Side-chain replacements in a minibinder against a death-on-curing family protein

The target is a bacterial death-on-curing family protein, or possibly one domain of it. Its binding site is mostly helical, with aromatic, aliphatic and very small residues alongside charged ones.

Target sequence: MKWIDRRVLLLLQEESLAEQGGASGLRDEGLLDSALARPLNVSLYEQPDAARLAPAYGLGLAKNHAFVDANKRVAFLAVGFFLAIIGYRLRAKQSDATLVML

The starting design is a helical minibinder of 81 residues: PTNREKQDNFIDGLINEPDETEKFFRDRLKKAGPEEDYIELIARIAILLKAVDAGASDAVLRKAVRDVKKDSSKLLNFLKN

The predicted pose of the binder on its target:
Amino acid sequence: MKWIDRRVLLLLQEESLAEQGGASGLRDEGLLDSALARPLNVSLYEQPDAARLAPAYGLGLAKNHAFVDANKRVAFLAVGFFLAIIGYRLRAKQSDATLVML
Amino acid sequence: PTNREKQDNFIDGLINEPDETEKFFRDRLKKAGPEEDYIELIARIAILLKAVDAGASDAVLRKAVRDVKKDSSKLLNFLKN
């Protein structure tokens, strides 16, 4: 399973700031690492489905407050992004379509 | 409420009621499959994933992220209805 790339999360923050305003960047890089570890830890100790993993992303990103601003926006987008990745995998299996690209 | 307020309320619910949020997602995902509303989102995610793997420039990644971001709210609209 591919996890959300860290650079993607930083770009999501910047795009959110373009809409709402606010300061760019990370408050604490370790808080971001901890938030991203949350769904990994769920996977290590559980046999989770998407309904378990998506909120794990959102919870860590929203509560850890790793970004200076837009933490809730990034959390919302990350949940949506992860659910869409799961739909991407299901469609690839059903259609046998390599277009959705590994 | 605005789309921003809806997103904030969703995240606040996730923080305050995580078990209810998980149950909500599980119920909706049982009914959800790859639908036509998500075909464009899936294609944009495939483009983004390929760009990440290829080491694309920040400008290319930013555009790909913007395109995905525009469609990600469709997923939550689906989950609300």

All structures and binding effects are computed estimates that have not been checked by experiment. Each round alters the template, meaning the best design so far, and is compared with it.

Round 1 puts alanine in place of Leu76, a residue of the binder's fourth helix that rests against target Phe76. Predicted affinity decreases, and leucine stays. Alanine still reaches the ring, but probably buries less of its nonpolar surface.

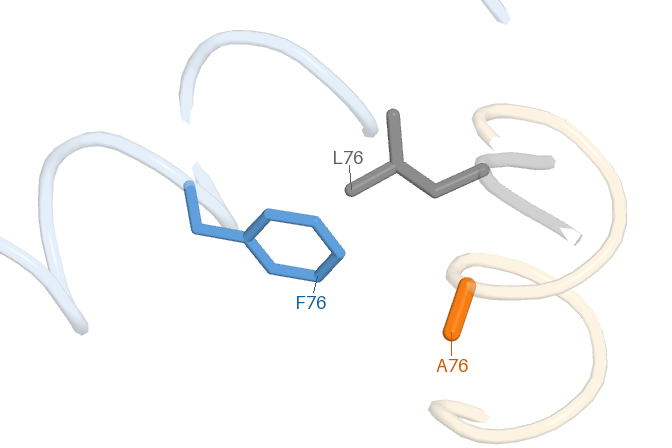
Alanine in place of binder Leu76 near target Phe76, with the old side chain gray, the new one orange and target residues blue. These views use one predicted model apiece and draw its polar contacts as dashes; only those that persist from model to model count as bonds in the text.

Round 2 tests glutamine in place of Arg26, which extends from the binder's second helix to form a salt bridge with target Asp49 and touch target Ala51. The result is a decrease in predicted affinity, so the template stands. The variant cannot be placed reliably on the target, though losing the charge pair is a plausible cause.

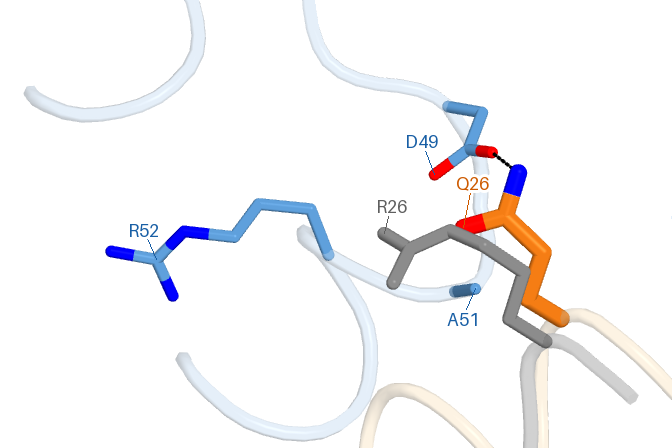
Glutamine in place of binder Arg26, with target Asp49, Ala51 and Arg52.

Round 3 puts aspartate in place of Glu22, a second-helix binder residue lying against target Arg52 and near the like charge of target Asp49. Predicted affinity decreases, and glutamate is retained. Aspartate forms a salt bridge with target Arg52, and binder Thr21 meets target Pro55; these gains do not explain the decrease.

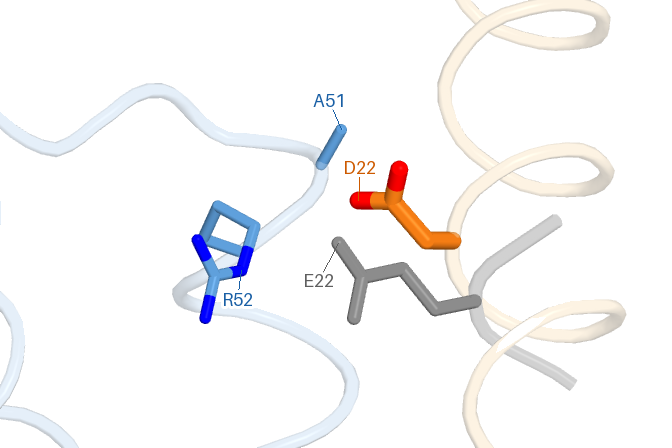
Aspartate in place of binder Glu22, with target Ala51 and Arg52.

In the binder's third helix, round 4 tries tyrosine in place of Asp53, the salt-bridge partner of target Lys2. The replacement decreases predicted affinity and is dropped. No dependable binding arrangement emerges, but a bulky neutral ring may suit this charged spot less well than a carboxylate.

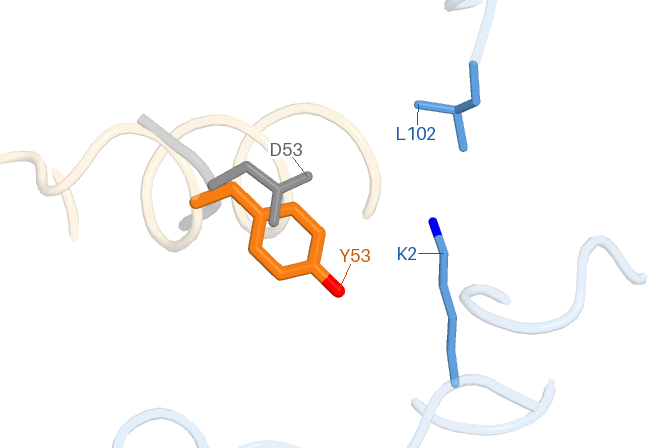
Tyrosine in place of binder Asp53, with target Lys2 and Leu102.

Round 5 puts proline in place of binder Arg26, the residue contacting target Asp49 and Ala51. Predicted affinity decreases sharply, leaving the template as it is. The new contacts are uncertain. Proline lacks both the positive charge and a backbone amide hydrogen, so it probably disturbs the helix as well as removing the salt bridge.

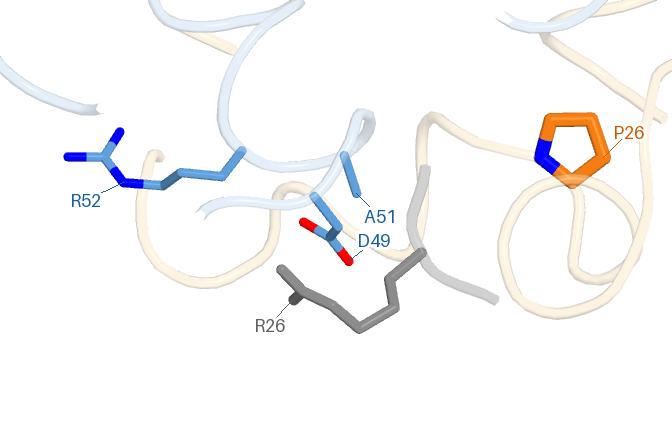
Proline in place of binder Arg26, overlaid on the template's pose, with target Asp49, Ala51 and Arg52.

Round 6 tests threonine in place of the same binder Arg26, beside target Asp49 and Ala51. Again predicted affinity decreases, and arginine stays. This variant also lacks a reliable placement. None of these three replacements can form an ion pair with target Asp49, which suggests that the charge matters.

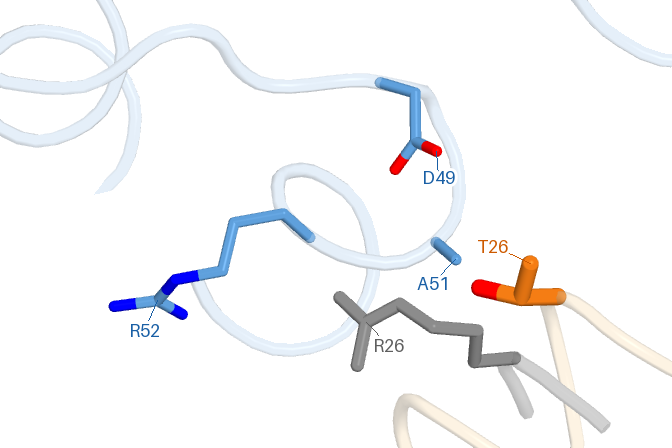
Threonine in place of binder Arg26, with target Asp49, Ala51 and Arg52.

Round 7 puts valine in place of Leu14, which sits in the binder's first helix against target Pro55 and Gly58. Predicted affinity is essentially unchanged, and the template keeps leucine. Valine touches the same residues, so a shorter nonpolar side chain appears sufficient.

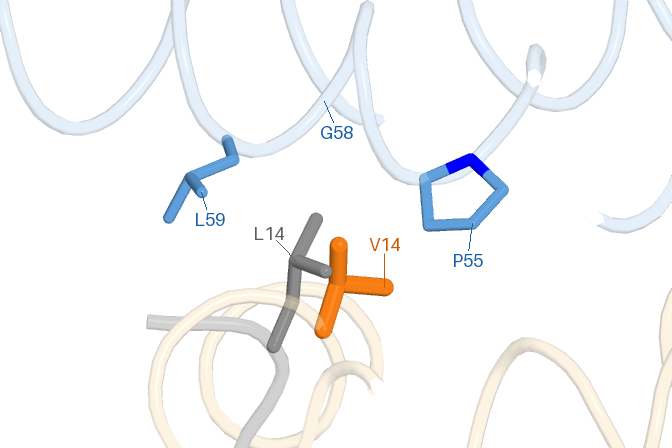
Valine in place of binder Leu14, with target Pro55, Gly58 and Leu59.

Round 8 tries valine in place of neighboring binder Ile15, which contacts target Leu59, Ala62 and Lys63. With predicted affinity about level, isoleucine remains. Valine keeps target Leu59 and Lys63 within reach, suggesting that the lost contact with Ala62 contributes little.

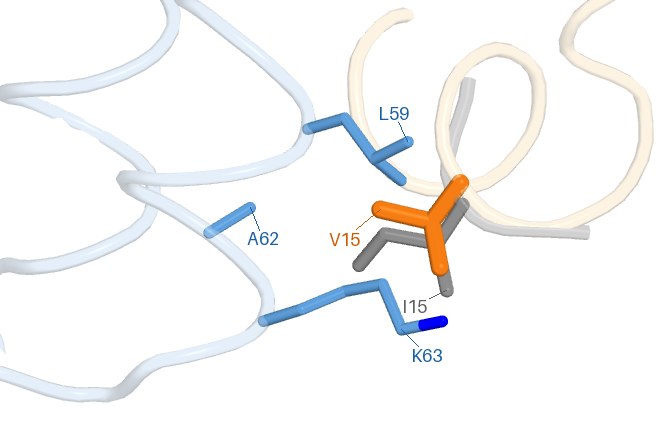
Valine in place of binder Ile15, with target Leu59, Ala62 and Lys63.

Round 9 puts isoleucine in place of Ser72, a fourth-helix binder residue that only grazes target Leu77. Predicted affinity increases, and the variant becomes the template. Isoleucine nestles against target Leu77, Gly80 and Phe81, probably covering a hydrophobic patch that small, polar serine leaves unfilled. Among other shifts, binder Asp53 gains a salt bridge with target Arg7, while binder Leu48 loses contact with target Phe81.

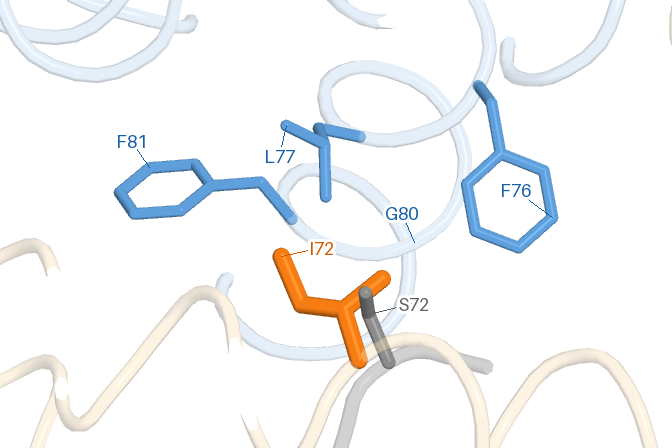
Isoleucine in place of binder Ser72, with target Phe76, Leu77, Gly80 and Phe81.

Round 10 tests leucine in place of Phe10, whose ring projects from the binder's first helix onto target Phe76 and Val79. A decrease in predicted affinity follows, so phenylalanine stays. Leucine touches target Phe76 but not Val79, the binder shifts, and its Leu14 parts from target Leu59. The larger ring may help seat this helix.

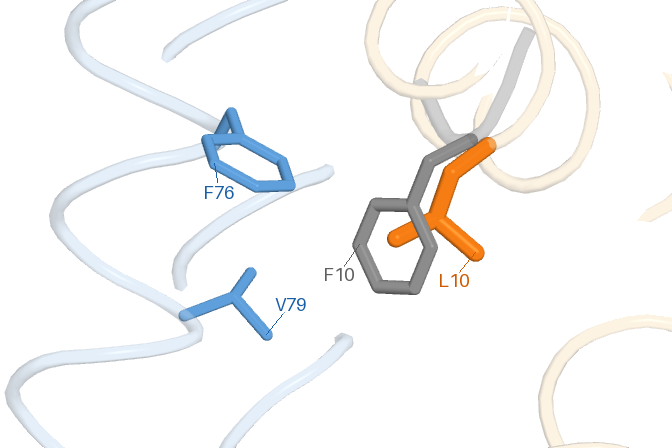
Leucine in place of binder Phe10, with target Phe76 and Val79.

Round 11 puts tyrosine in place of Pro34, a binder loop residue with no consistent target contact in the template. Predicted affinity decreases greatly, and proline is kept. Tyrosine reaches target Gly87 and Leu90, and the binder's third helix gains nonpolar contacts but loses those with target Arg7, including the salt bridge. That loss, or the loss of proline's restraint on the loop, may outweigh the added packing.

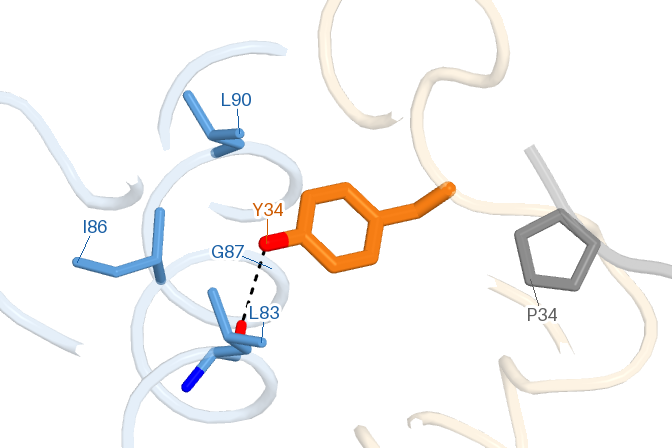
Tyrosine in place of binder Pro34, with the old binder overlaid on the new pose and target Leu83, Ile86, Gly87 and Leu90 drawn.

Round 12 tries phenylalanine in place of Leu75, which lies in the binder's fourth helix over target Gly80. This increases predicted affinity and is carried forward. The ring contacts target Leu83 instead, and its greater reach may bury more hydrophobic surface.

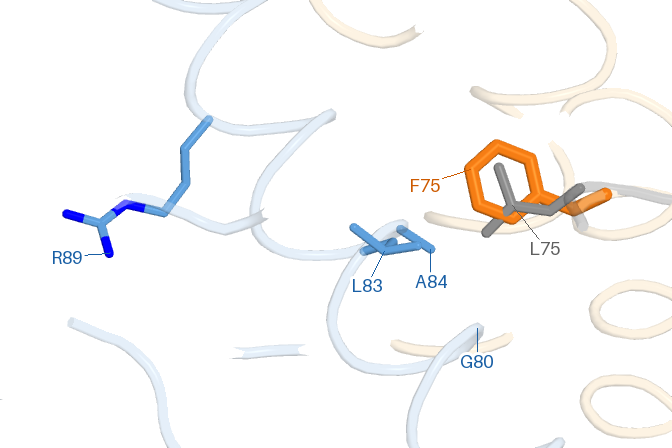
Phenylalanine in place of binder Leu75, with target Gly80, Leu83, Ala84 and Arg89.

Round 13 puts leucine in place of Lys80, near the end of the binder's fourth helix and without a persistent target partner. Predicted affinity increases greatly, giving a new template. Leucine settles against target Phe76, whose ring likely suits a nonpolar neighbor better than a flexible, charged one. Other shifts may contribute: binder Glu22 forms a salt bridge with target Arg52, and binder Ile42 and Ile45 reach target Gly87 and Ala84, respectively. Binder Phe10 meanwhile loses contact with target Phe76.

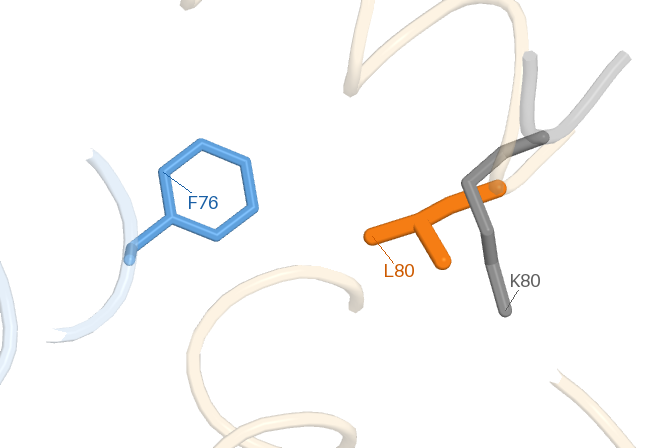
Leucine in place of binder Lys80, with target Phe76.

Round 14 tests arginine in place of binder Phe10, which now rests on target Val79. The decrease in predicted affinity is large, and the template stands. Arginine merely brushes target Phe76, and the salt bridge between binder Glu22 and target Arg52 disappears. Like leucine here, arginine misses target Val79, and it probably adds the cost of bringing charge into a nonpolar region.

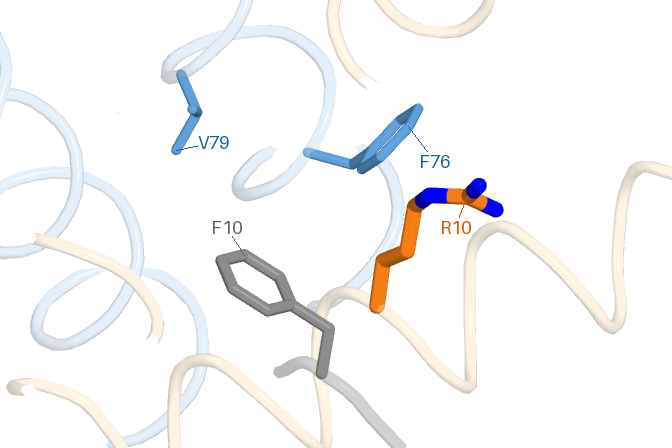
Arginine in place of binder Phe10, with target Phe76 and Val79.

Round 15 combines asparagine in place of binder Glu35 with alanine in place of binder Ile45. The glutamate, in a loop, skims target Arg91, while the isoleucine, in the third helix, contacts target Phe81, Ala84 and Ile85. Predicted affinity increases, and both replacements enter the template. Asparagine lightly touches target Leu90, and alanine retains only target Phe81. Binder Ala32 gains a backbone-to-backbone hydrogen bond with target Arg91, binder Tyr38 hydrogen-bonds to the backbone of target Tyr88, and binder Leu29 meets that same target residue. Binder Phe25 and Ile42 lose some packing. A closer fit to the target loop may explain the increase, but neither replacement can be credited alone.

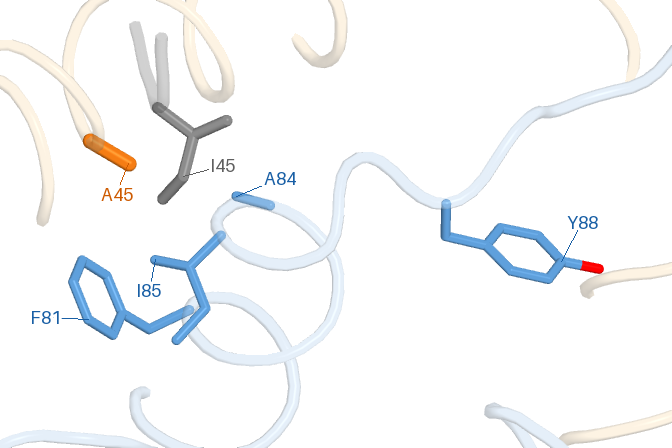
Alanine in place of binder Ile45, with target Phe81, Ala84, Ile85 and Tyr88.

Round 16 puts leucine in place of binder Phe75, which in this template lies against target Leu90. Predicted affinity holds about steady, and phenylalanine remains. Leucine makes only glancing contact with target Gly80, Leu83 and Leu90, and some contacts elsewhere lapse. These changes do not explain the tie, but the ring's earlier advantage may depend on the surrounding sequence.

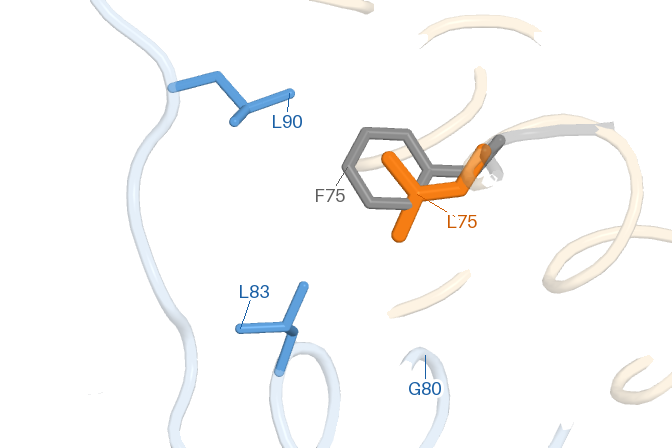
Leucine in place of binder Phe75, with target Gly80, Leu83 and Leu90.

The best design overall comes from round 15 and differs from the start by Asn35, Ala45, Ile72, Phe75 and Leu80. Its predicted affinity is far higher than the starting design's, and its interface is modeled with confidence.

Final sequence: PTNREKQDNFIDGLINEPDETEKFFRDRLKKAGPNEDYIELIARAAILLKAVDAGASDAVLRKAVRDVKKDISKFLNFLLN

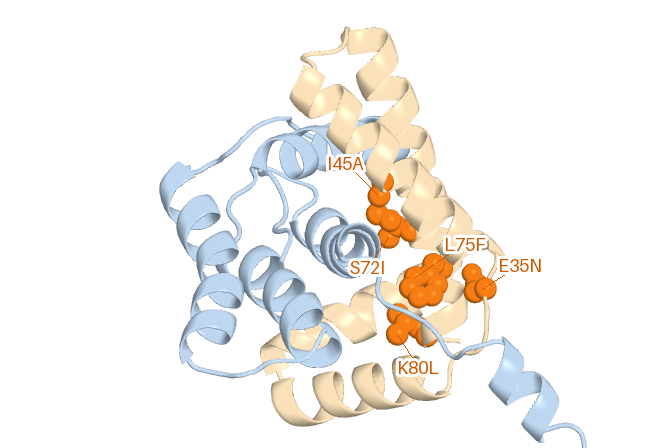
The final complex, with the target pale blue, the binder pale orange and the side chains that differ from the start as orange spheres.

The predictions favor a binder that covers the target's hydrophobic stretch from Phe76 to Leu83. That calls for sizable aliphatic side chains at binder positions 72, 76 and 80, and phenylalanine at position 10 against target Val79. Binder positions 14 and 15 each tolerate valine, and position 75 accepts phenylalanine or leucine in the final setting. Binder Asn35 and Ala45 are favored as a pair, accompanied by hydrogen bonds from other binder residues to the target's loop backbone.

Around this core, the predictions favor arginine at binder position 26 facing target Asp49, glutamate at 22 beside target Arg52, and aspartate at 53 near a basic target residue. Salt bridges from binder Asp8, Asp12, Arg66 and Lys69 appear in both the starting and final models, although no round tests them. The changes disfavored in the binder are removing the charge at 26 or 53, shortening the side chain at 22 or 76, putting leucine or especially arginine at 10, introducing proline at helical position 26, and exchanging the loop's Pro34 for tyrosine.